Researcher: The target is the MSP domain of Saccharomyces cerevisiae SCS2, a vesicle-associated membrane protein-associated protein.

Target sequence: AVEISPDVLVYKSPLTEQSTEYASISNNSDQTIAFKVKTTAPKFYCVRPNAAVVAPGETIQVQVIFLGLTEEPAADFKCRDKFLVITLPSPYDLNGKAVADVWSDLEAEFKQQAISKKIKVKYL

Starting minibinder: NRRIKMTAEEVIELIKKGEANSIELYDSKTGKIVPIILGSIEGLIFVIKQLKDVEHEVDDDGDIIIDKNKLPEDKLKIIEEQHKKDLQ

Predicted structure:
Amino acid sequence: AVEISPDVLVYKSPLTEQSTEYASISNNSDQTIAFKVKTTAPKFYCVRPNAAVVAPGETIQVQVIFLGLTEEPAADFKCRDKFLVITLPSPYDLNGKAVADVWSDLEAEFKQQAISKKIKVKYL
Amino acid sequence: NRRIKMTAEEVIELIKKGEANSIELYDSKTGKIVPIILGSIEGLIFVIKQLKDVEHEVDDDGDIIIDKNKLPEDKLKIIEEQHKKDLQ
């Protein structure tokens, strides 16, 4: 099975400073997978890597870099930012191509086996 | 969490305020939920405008919940095509 964590990324004050949190993708299957990461708020985050392959039995860490706000939000502000991690089987050698270059082909063949997980964001 | 029924016009106003930002396609036959993030506010508003005759619910997290079984097939295809668009 493919496991994606955490359910919630937490960024602590001061929210005006850049900080990094991590998501984890564990491929506990016997098949290579590819993943990509989407967000509702691309201007506020840098995701590294935002797409990659994960070999059978491998775990990859994804850096989710919060770039910092121009000013501290009000204390009662509720962050509604989200990330979506989408995975597909990737059984073929990429031959030096990036995941982005082959994603549509993988989707066309393997869409029924896609796994996705939404990750929420919280400010502390 | 608490869900509030809204018109498409009310949902669009929440999107503009940053208070709604993603879609959850709910399958009332199976209970399955498929989360969908579109790559832009404009794309999300475009999709919601196509769904004026469909009941929307919005939760506290800004998820727009739509029962896929109440959508005409052509409207479901619009959502799926917008979801396939690459990251912005």
């Amino acid at each position: 099975a493919v496991e994606i964590s955490p359910d919630v990324l937490v960024y602590k004050s001061p929210l005006t400073e850049q900080s990094t949190e991590y998501a984890s993708i564990s491929n506990n299957s016997d098949q290579t997978i590819a993943f990509k990461v989407k967000t509702t708020a691309p201007k506020f985050y840098c995701v590294r890597p935002n797409a990659a392959v994960v070999a059978p039995g491998e775990t990859i860490q994804v850096q989710v870099i919060f770039l910092g706000l121009t000013e501290e939000p009000a204390a009662d502000f509720k962050c509604r930012d989200k990330f979506l991690v989408i995975t597909l089987p990737s059984p073929y050698d990429l031959n030096g191509k990036a995941v982005a270059d082959v994603w549509s082909d993988l989707e066309a063949e393997f869409k029924q086996q896609a796994i996705s997980k939404k990750i929420k964001v919280k400010y502390l | 969490n608490r869900r509030i029924k809204m018109t498409a016009e009310e949902v669009i106003e929440l999107i503009k305020k940053g208070e709604a930002n993603s879609i959850e396609l709910y399958d009332s036959k199976t209970g399955k939920i498929v989360p969908i993030i579109l790559g832009s506010i404009e794309g999300l508003i475009f999709v919601i405008k196509q769904l004026k005759d469909v009941e929307h619910e919005v939760d506290d997290d800004g998820d727009i919940i739509i029962d896929k079984n109440k959508l005409p097939e052509d409207k479901l295809k619009i959502i799926e095509e917008q979801h396939k668009k690459d990251l912005q």

All structures and binding effects here come from computation, not measurement.

Binder L38, in a loop, has no steady target contact. Predict the effect of L38->F on complex formation.

Modeller: Complex formation is predicted to be favoured, and this becomes the running best. Binder F38 only grazes target T39 and T40. Binder I37 and D86 now pack against target K38, and binder S22 replaces I37 against target K82, so the ring may help indirectly, by reseating the interface.

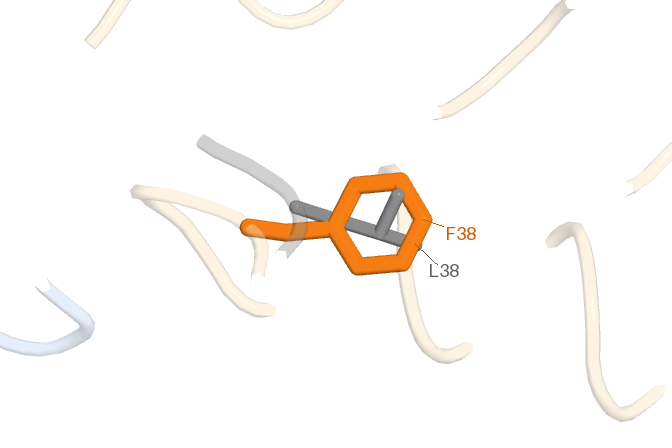
L38->F is shown with the old side chain gray and the new orange; target residues, blue in other close-ups, are too distant to appear. In every panel, a dashed line is a polar contact in that particular model; only those that persist from model to model count as bonds in the text.

Researcher: Binder loop residue N21 touches target T40 and hydrogen-bonds to K82 and the R80 backbone. Does N21->Q hurt binding?

Modeller: Yes, it hurts predicted binding, so N21 stays. Glutamine keeps the target T40 and R80 contacts but loses the K82 bond, and binder S22 leaves K82 too. The longer amide probably fits this spot less well.

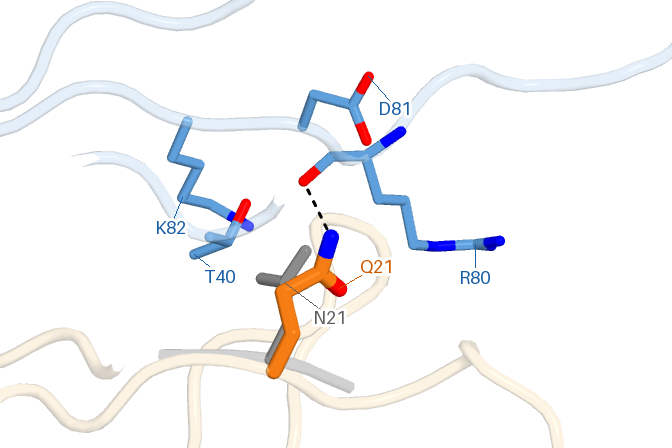
N21->Q is shown with target T40, R80 and K82.

Researcher: Binder N21 bonds to target R80 and K82, S22 touches target K82, P35 rests on target L84 and K118, and D60 bonds to target R80. Are N21->H, S22->Y, P35->R and D60->Q favourable together?

Modeller: No, they are predicted to be strongly unfavourable and are dropped. The binder cannot be placed reliably, so contacts offer no explanation. Added bulk and a more positive charge may suit this basic surface poorly, but no single mutation can be blamed.

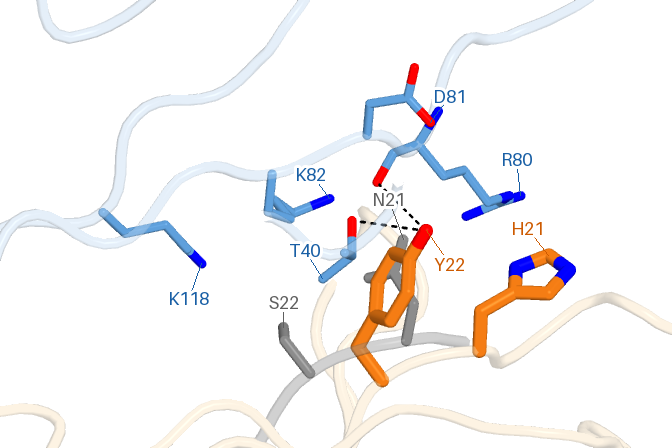
S22->Y and N21->H are shown with target T40, R80, K82 and K118.

Researcher: Binder strand residue I37 makes a backbone hydrogen bond to target K38 and packs against K38, T39, T40, F83 and L84. Binder G39 skims target T39, T40 and P42. What happens with I37->Y and G39->L?

Modeller: Predicted binding gets slightly weaker, so neither is kept. Neither new residue holds a target contact, and binder P35 loses its packing. Binder I36 now reaches target L84, and F38 meets target K38 and T39, perhaps partly compensating as the segment shifts around the extra bulk.

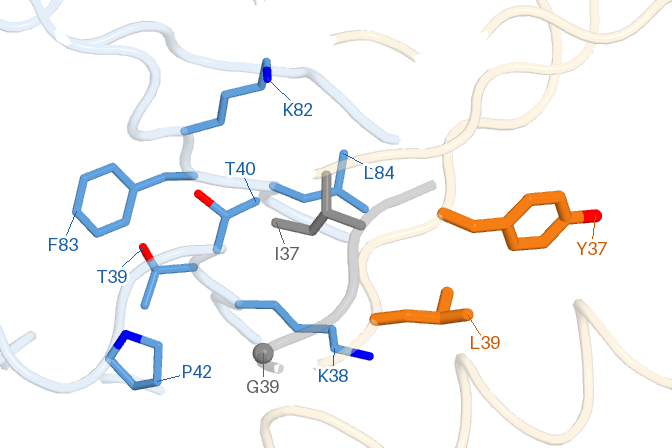
I37->Y and G39->L are shown with target K38, T39, T40, P42 and L84.

Researcher: Binder I36 has no steady contact, while I37 covers that patch around target T39 and L84. Predict the outcome of I36->F with I37->V.

Modeller: Complex formation is predicted to be slightly favoured, and both join the running best. Binder F36 stays off the target. V37 retains most of the packing and reaches target K118, but loses target F83 and the K38 backbone bond. These contacts do not clearly explain the gain.

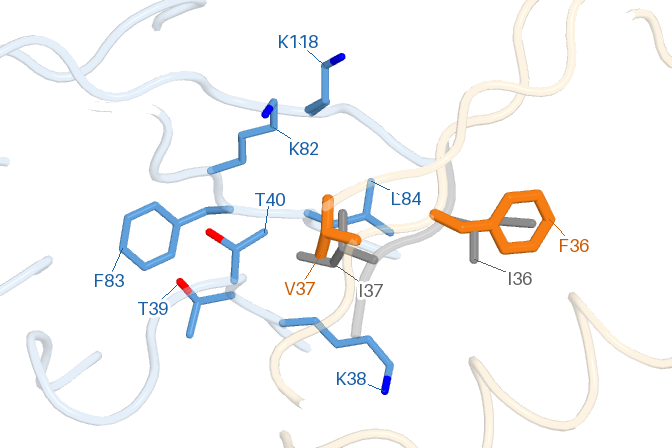
I37->V and I36->F are shown with target K38, T39, T40, L84 and K118.

Researcher: Binder strand residue E24 forms a salt bridge with target K118, and L87 touches target P42. Binder I4 and Y26 lack steady contacts. Do I4->V, E24->D, Y26->E and L87->D hurt binding?

Modeller: No, they are predicted to help slightly, giving a new running best. Binder D24 keeps the bridge, while the other new residues hold no contact. Binder S22 returns to target K82, and D60 gains packing against target K78 and a bridge to R80. Added negative charge may complement this basic face, though no mutation is isolated.

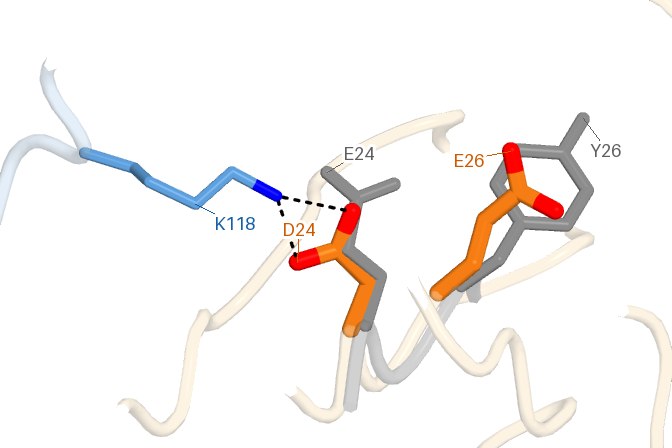
E24->D and Y26->E are shown with target K118.

Researcher: Binder helix residue H83 packs against target K38 and makes a backbone hydrogen bond to it; binder K5 has no steady contact. Are K5->P and H83->F favourable?

Modeller: They are neutral in the prediction and are not kept. The phenylalanine adds packing against target L84 and I86, possibly offset by binder V37 leaving target K118 and binder D86 losing its salt bridge to target K38.

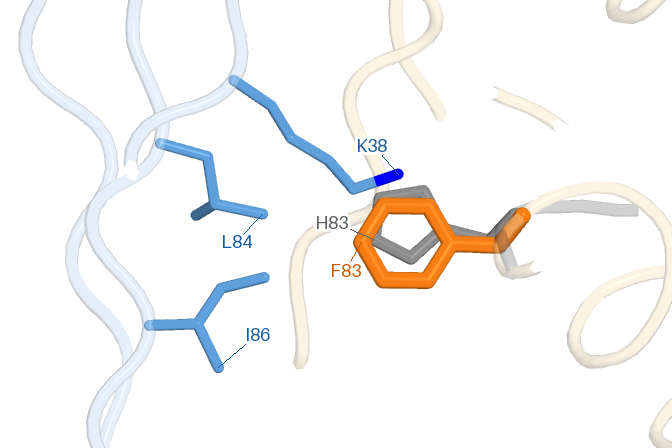
H83->F is shown with target K38, L84 and I86.

Researcher: Binder D24 pairs with target K118. What happens to binding with D24->W?

Modeller: It is predicted to weaken, so D24 stays. Tryptophan lies against target K118 without balancing its charge, and binder S22, P35 and V37 lose some packing. The lost salt bridge and added bulk probably outweigh a new bridge from binder D87 to target K36.

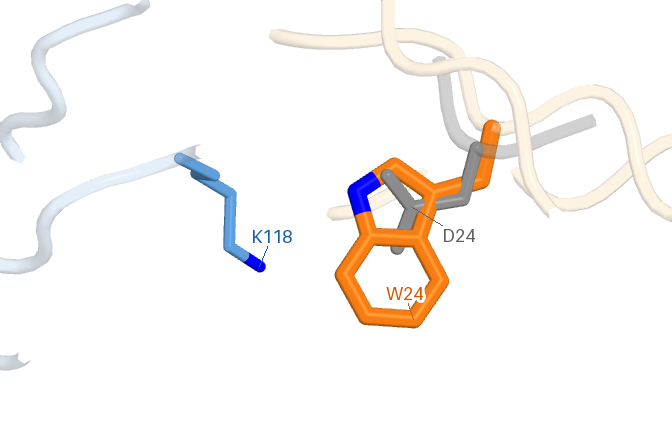
D24->W is shown with target K118.

Researcher: Binder V37 touches target K38, T39, T40, L84 and K118. Predict the outcome of V37->I alone.

Modeller: It is predicted to leave complex formation about the same, so V37 remains. Isoleucine trades target K118 for target F83, and binder G39 loses its backbone bond to target T39. Either branched aliphatic residue seems to fit.

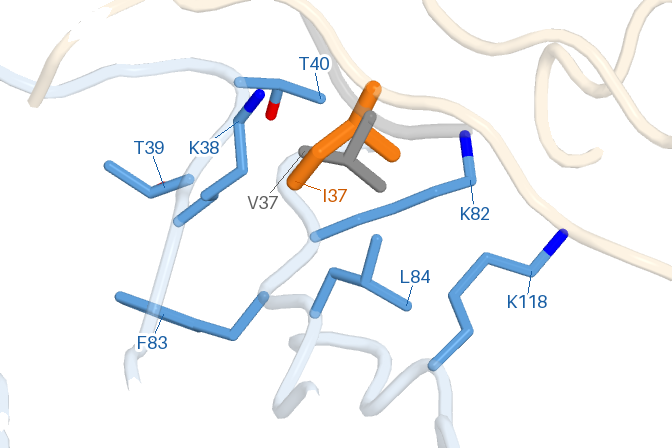
V37->I is shown with target T39, F83, L84 and K118.

Researcher: Binder N21 bonds to target R80 and K82, G39 to target T39, and H83 to target K38; binder D53 has no steady contact. Do N21->D, G39->N, D53->G and H83->F hurt binding?

Modeller: Yes, predicted binding suffers, and all are dropped. Binder D21 bridges to target K82 but loses the R80 backbone bond, while binder D60 loses its R80 bridge. Binder N39 still bonds to target T39, and the phenylalanine reaches target L84 and I86. Aspartate lacks asparagine's side-chain hydrogen-bond donor, a plausible cause that this design cannot isolate.

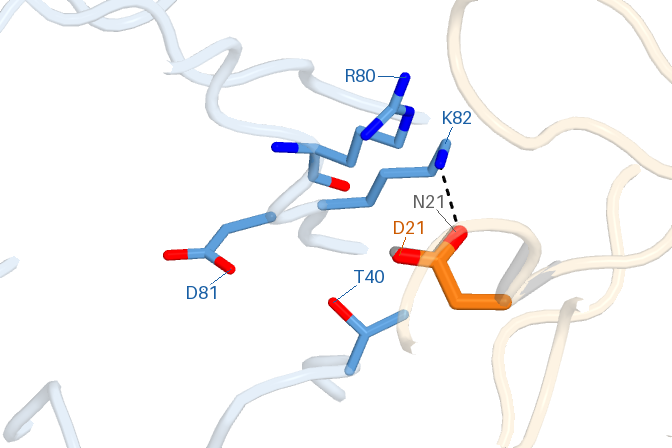
N21->D is shown with target T40, R80 and K82.

Researcher: Binder loop residue G18 brushes target R80, and strand residue G62 brushes target R80 and K82. Are G18->D and G62->D favourable?

Modeller: No, they are predicted to be strongly unfavourable, so the glycines stay. Binder D18 hardly reaches target R80. D62 bridges to it, but binder D60 loses its backbone bond there and swaps packing against target K78 for a backbone bond. Binder S22 leaves target K82. Replacing the glycines may distort the backbone enough to outweigh the complementary charge.

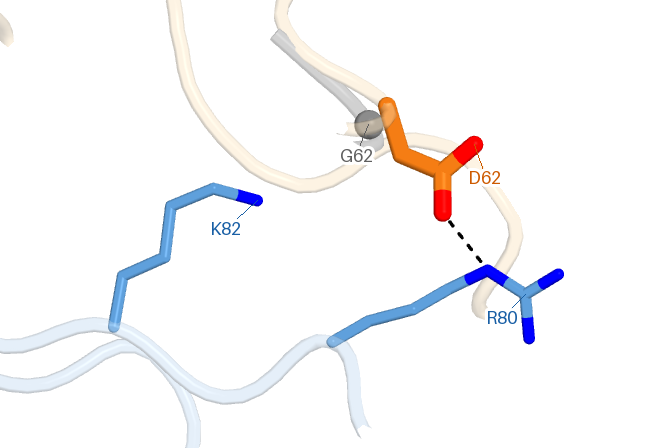
G62->D is shown with target R80 and K82.

Researcher: Binder strand residue P35 rests on target L84 and K118, and H83 on target K38. What happens with P35->N and H83->R?

Modeller: Predicted binding is roughly unchanged, and the running best stands. Binder N35 keeps proline's contacts. The arginine leaves target K38 and bridges to target E107, but sits near positively charged target K36, so gains and losses may cancel.

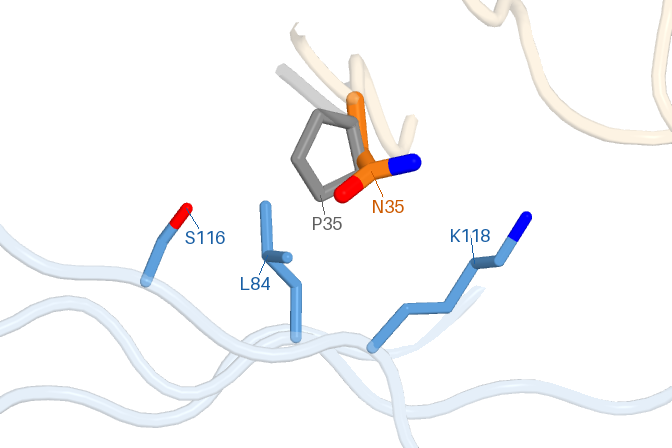
P35->N is shown with target L84, S116 and K118.

Researcher: Binder D24 bridges to target K118, V37 covers the target T39 and L84 patch, and binder V4 and E26 lack steady contacts. Predict the outcome of V4->I, D24->E, E26->Y and V37->I.

Modeller: Complex formation is predicted to be essentially unaffected, and none is kept. Binder E24 preserves the bridge, and I37 exchanges target K118 for F83. Binder H83 gains a hydrogen bond to target K38, while binder G39 and D60 lose contacts. Either acid apparently serves at position 24.

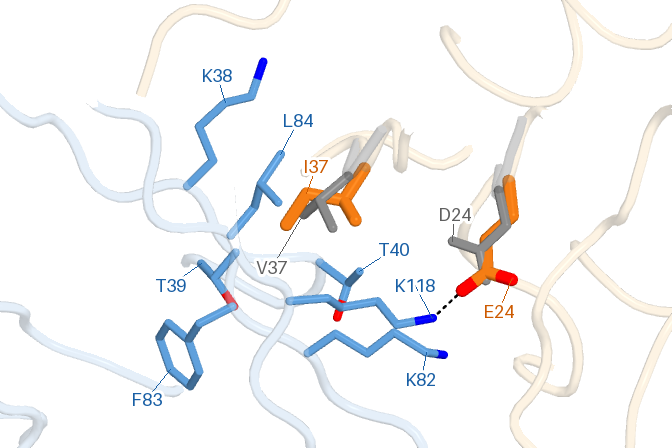
V37->I and D24->E are shown with target T39, F83, L84 and K118.

Researcher: Binder H83 has its packing and backbone bond with target K38. Does H83->F alone hurt binding?

Modeller: No, predicted binding is essentially unchanged, and H83 stays. The ring covers target K38, L84 and I86, but the backbone bond is gone and binder V37 leaves target K118. Extra hydrophobic contact here seems to bring no net gain.

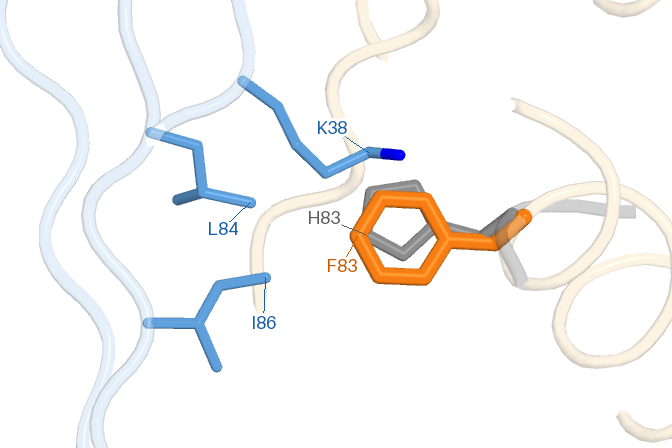
H83->F is shown with target K38, L84 and I86.

Researcher: Binder D24, V37 and H83 meet target K118, the T39 patch and K38 respectively, while binder E26 has no steady partner. Are D24->E, E26->Y, V37->I and H83->W favourable?

Modeller: No, they are predicted to be slightly unfavourable and are dropped. Binder E24 keeps its bridge, I37 adds target K82 and F83, and W83 covers target K38, L84 and I86. Binder S22 and P35 lose their packing. The other mutations appeared in a neutral design, so tryptophan's bulk is a suspect, although that design also carried V4->I.

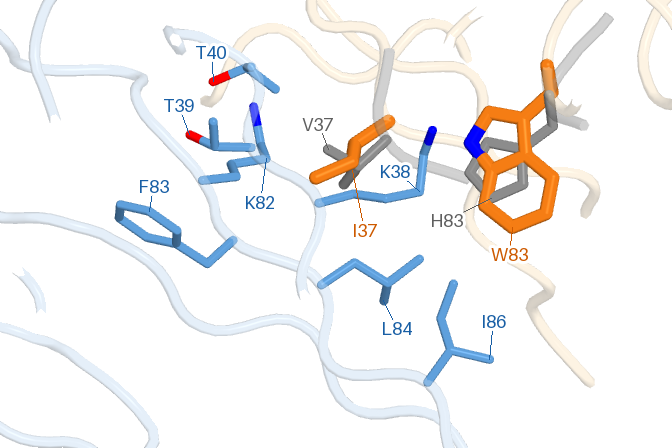
V37->I and H83->W are shown with target K38, K82, F83, L84 and I86.

Researcher: Which design is best overall?

Modeller: The one carrying I4->V, E24->D, Y26->E, I36->F, I37->V, L38->F and L87->D. It is predicted to bind far better than the start, with a confidently modelled interface.

Final sequence: NRRVKMTAEEVIELIKKGEANSIDLEDSKTGKIVPFVFGSIEGLIFVIKQLKDVEHEVDDDGDIIIDKNKLPEDKLKIIEEQHKKDDQ

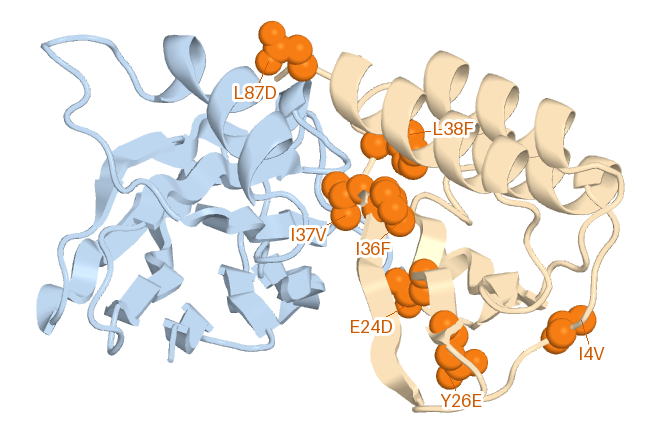
The final complex is shown with the target pale blue, the binder pale orange and side chains that differ from the start as orange spheres.

Researcher: What does this target want from a binder?

Modeller: The predictions favour well-placed acids: binder D24, D60, D61 and D63 face target K78, R80, K82, K118 and K120, with glutamate also tolerated at 24. Binder E80 and D86 pair with target K111 and K38. They also favour asparagine at binder 21, bonding to target R80 and K82, and valine or isoleucine at binder 37, covering target K38, T39, T40 and L84. Phenylalanine beats leucine at binder 38 despite little direct contact.

They disfavour glutamine at binder 21 and tryptophan at 24, and larger residues at 83 bring no gain. Designs with tyrosine at 37 or replacements for binder G18, G39 and G62 also fare worse, though those mutations come only in combinations. New salt bridges or packing seem worthwhile only where the existing backbone fit survives.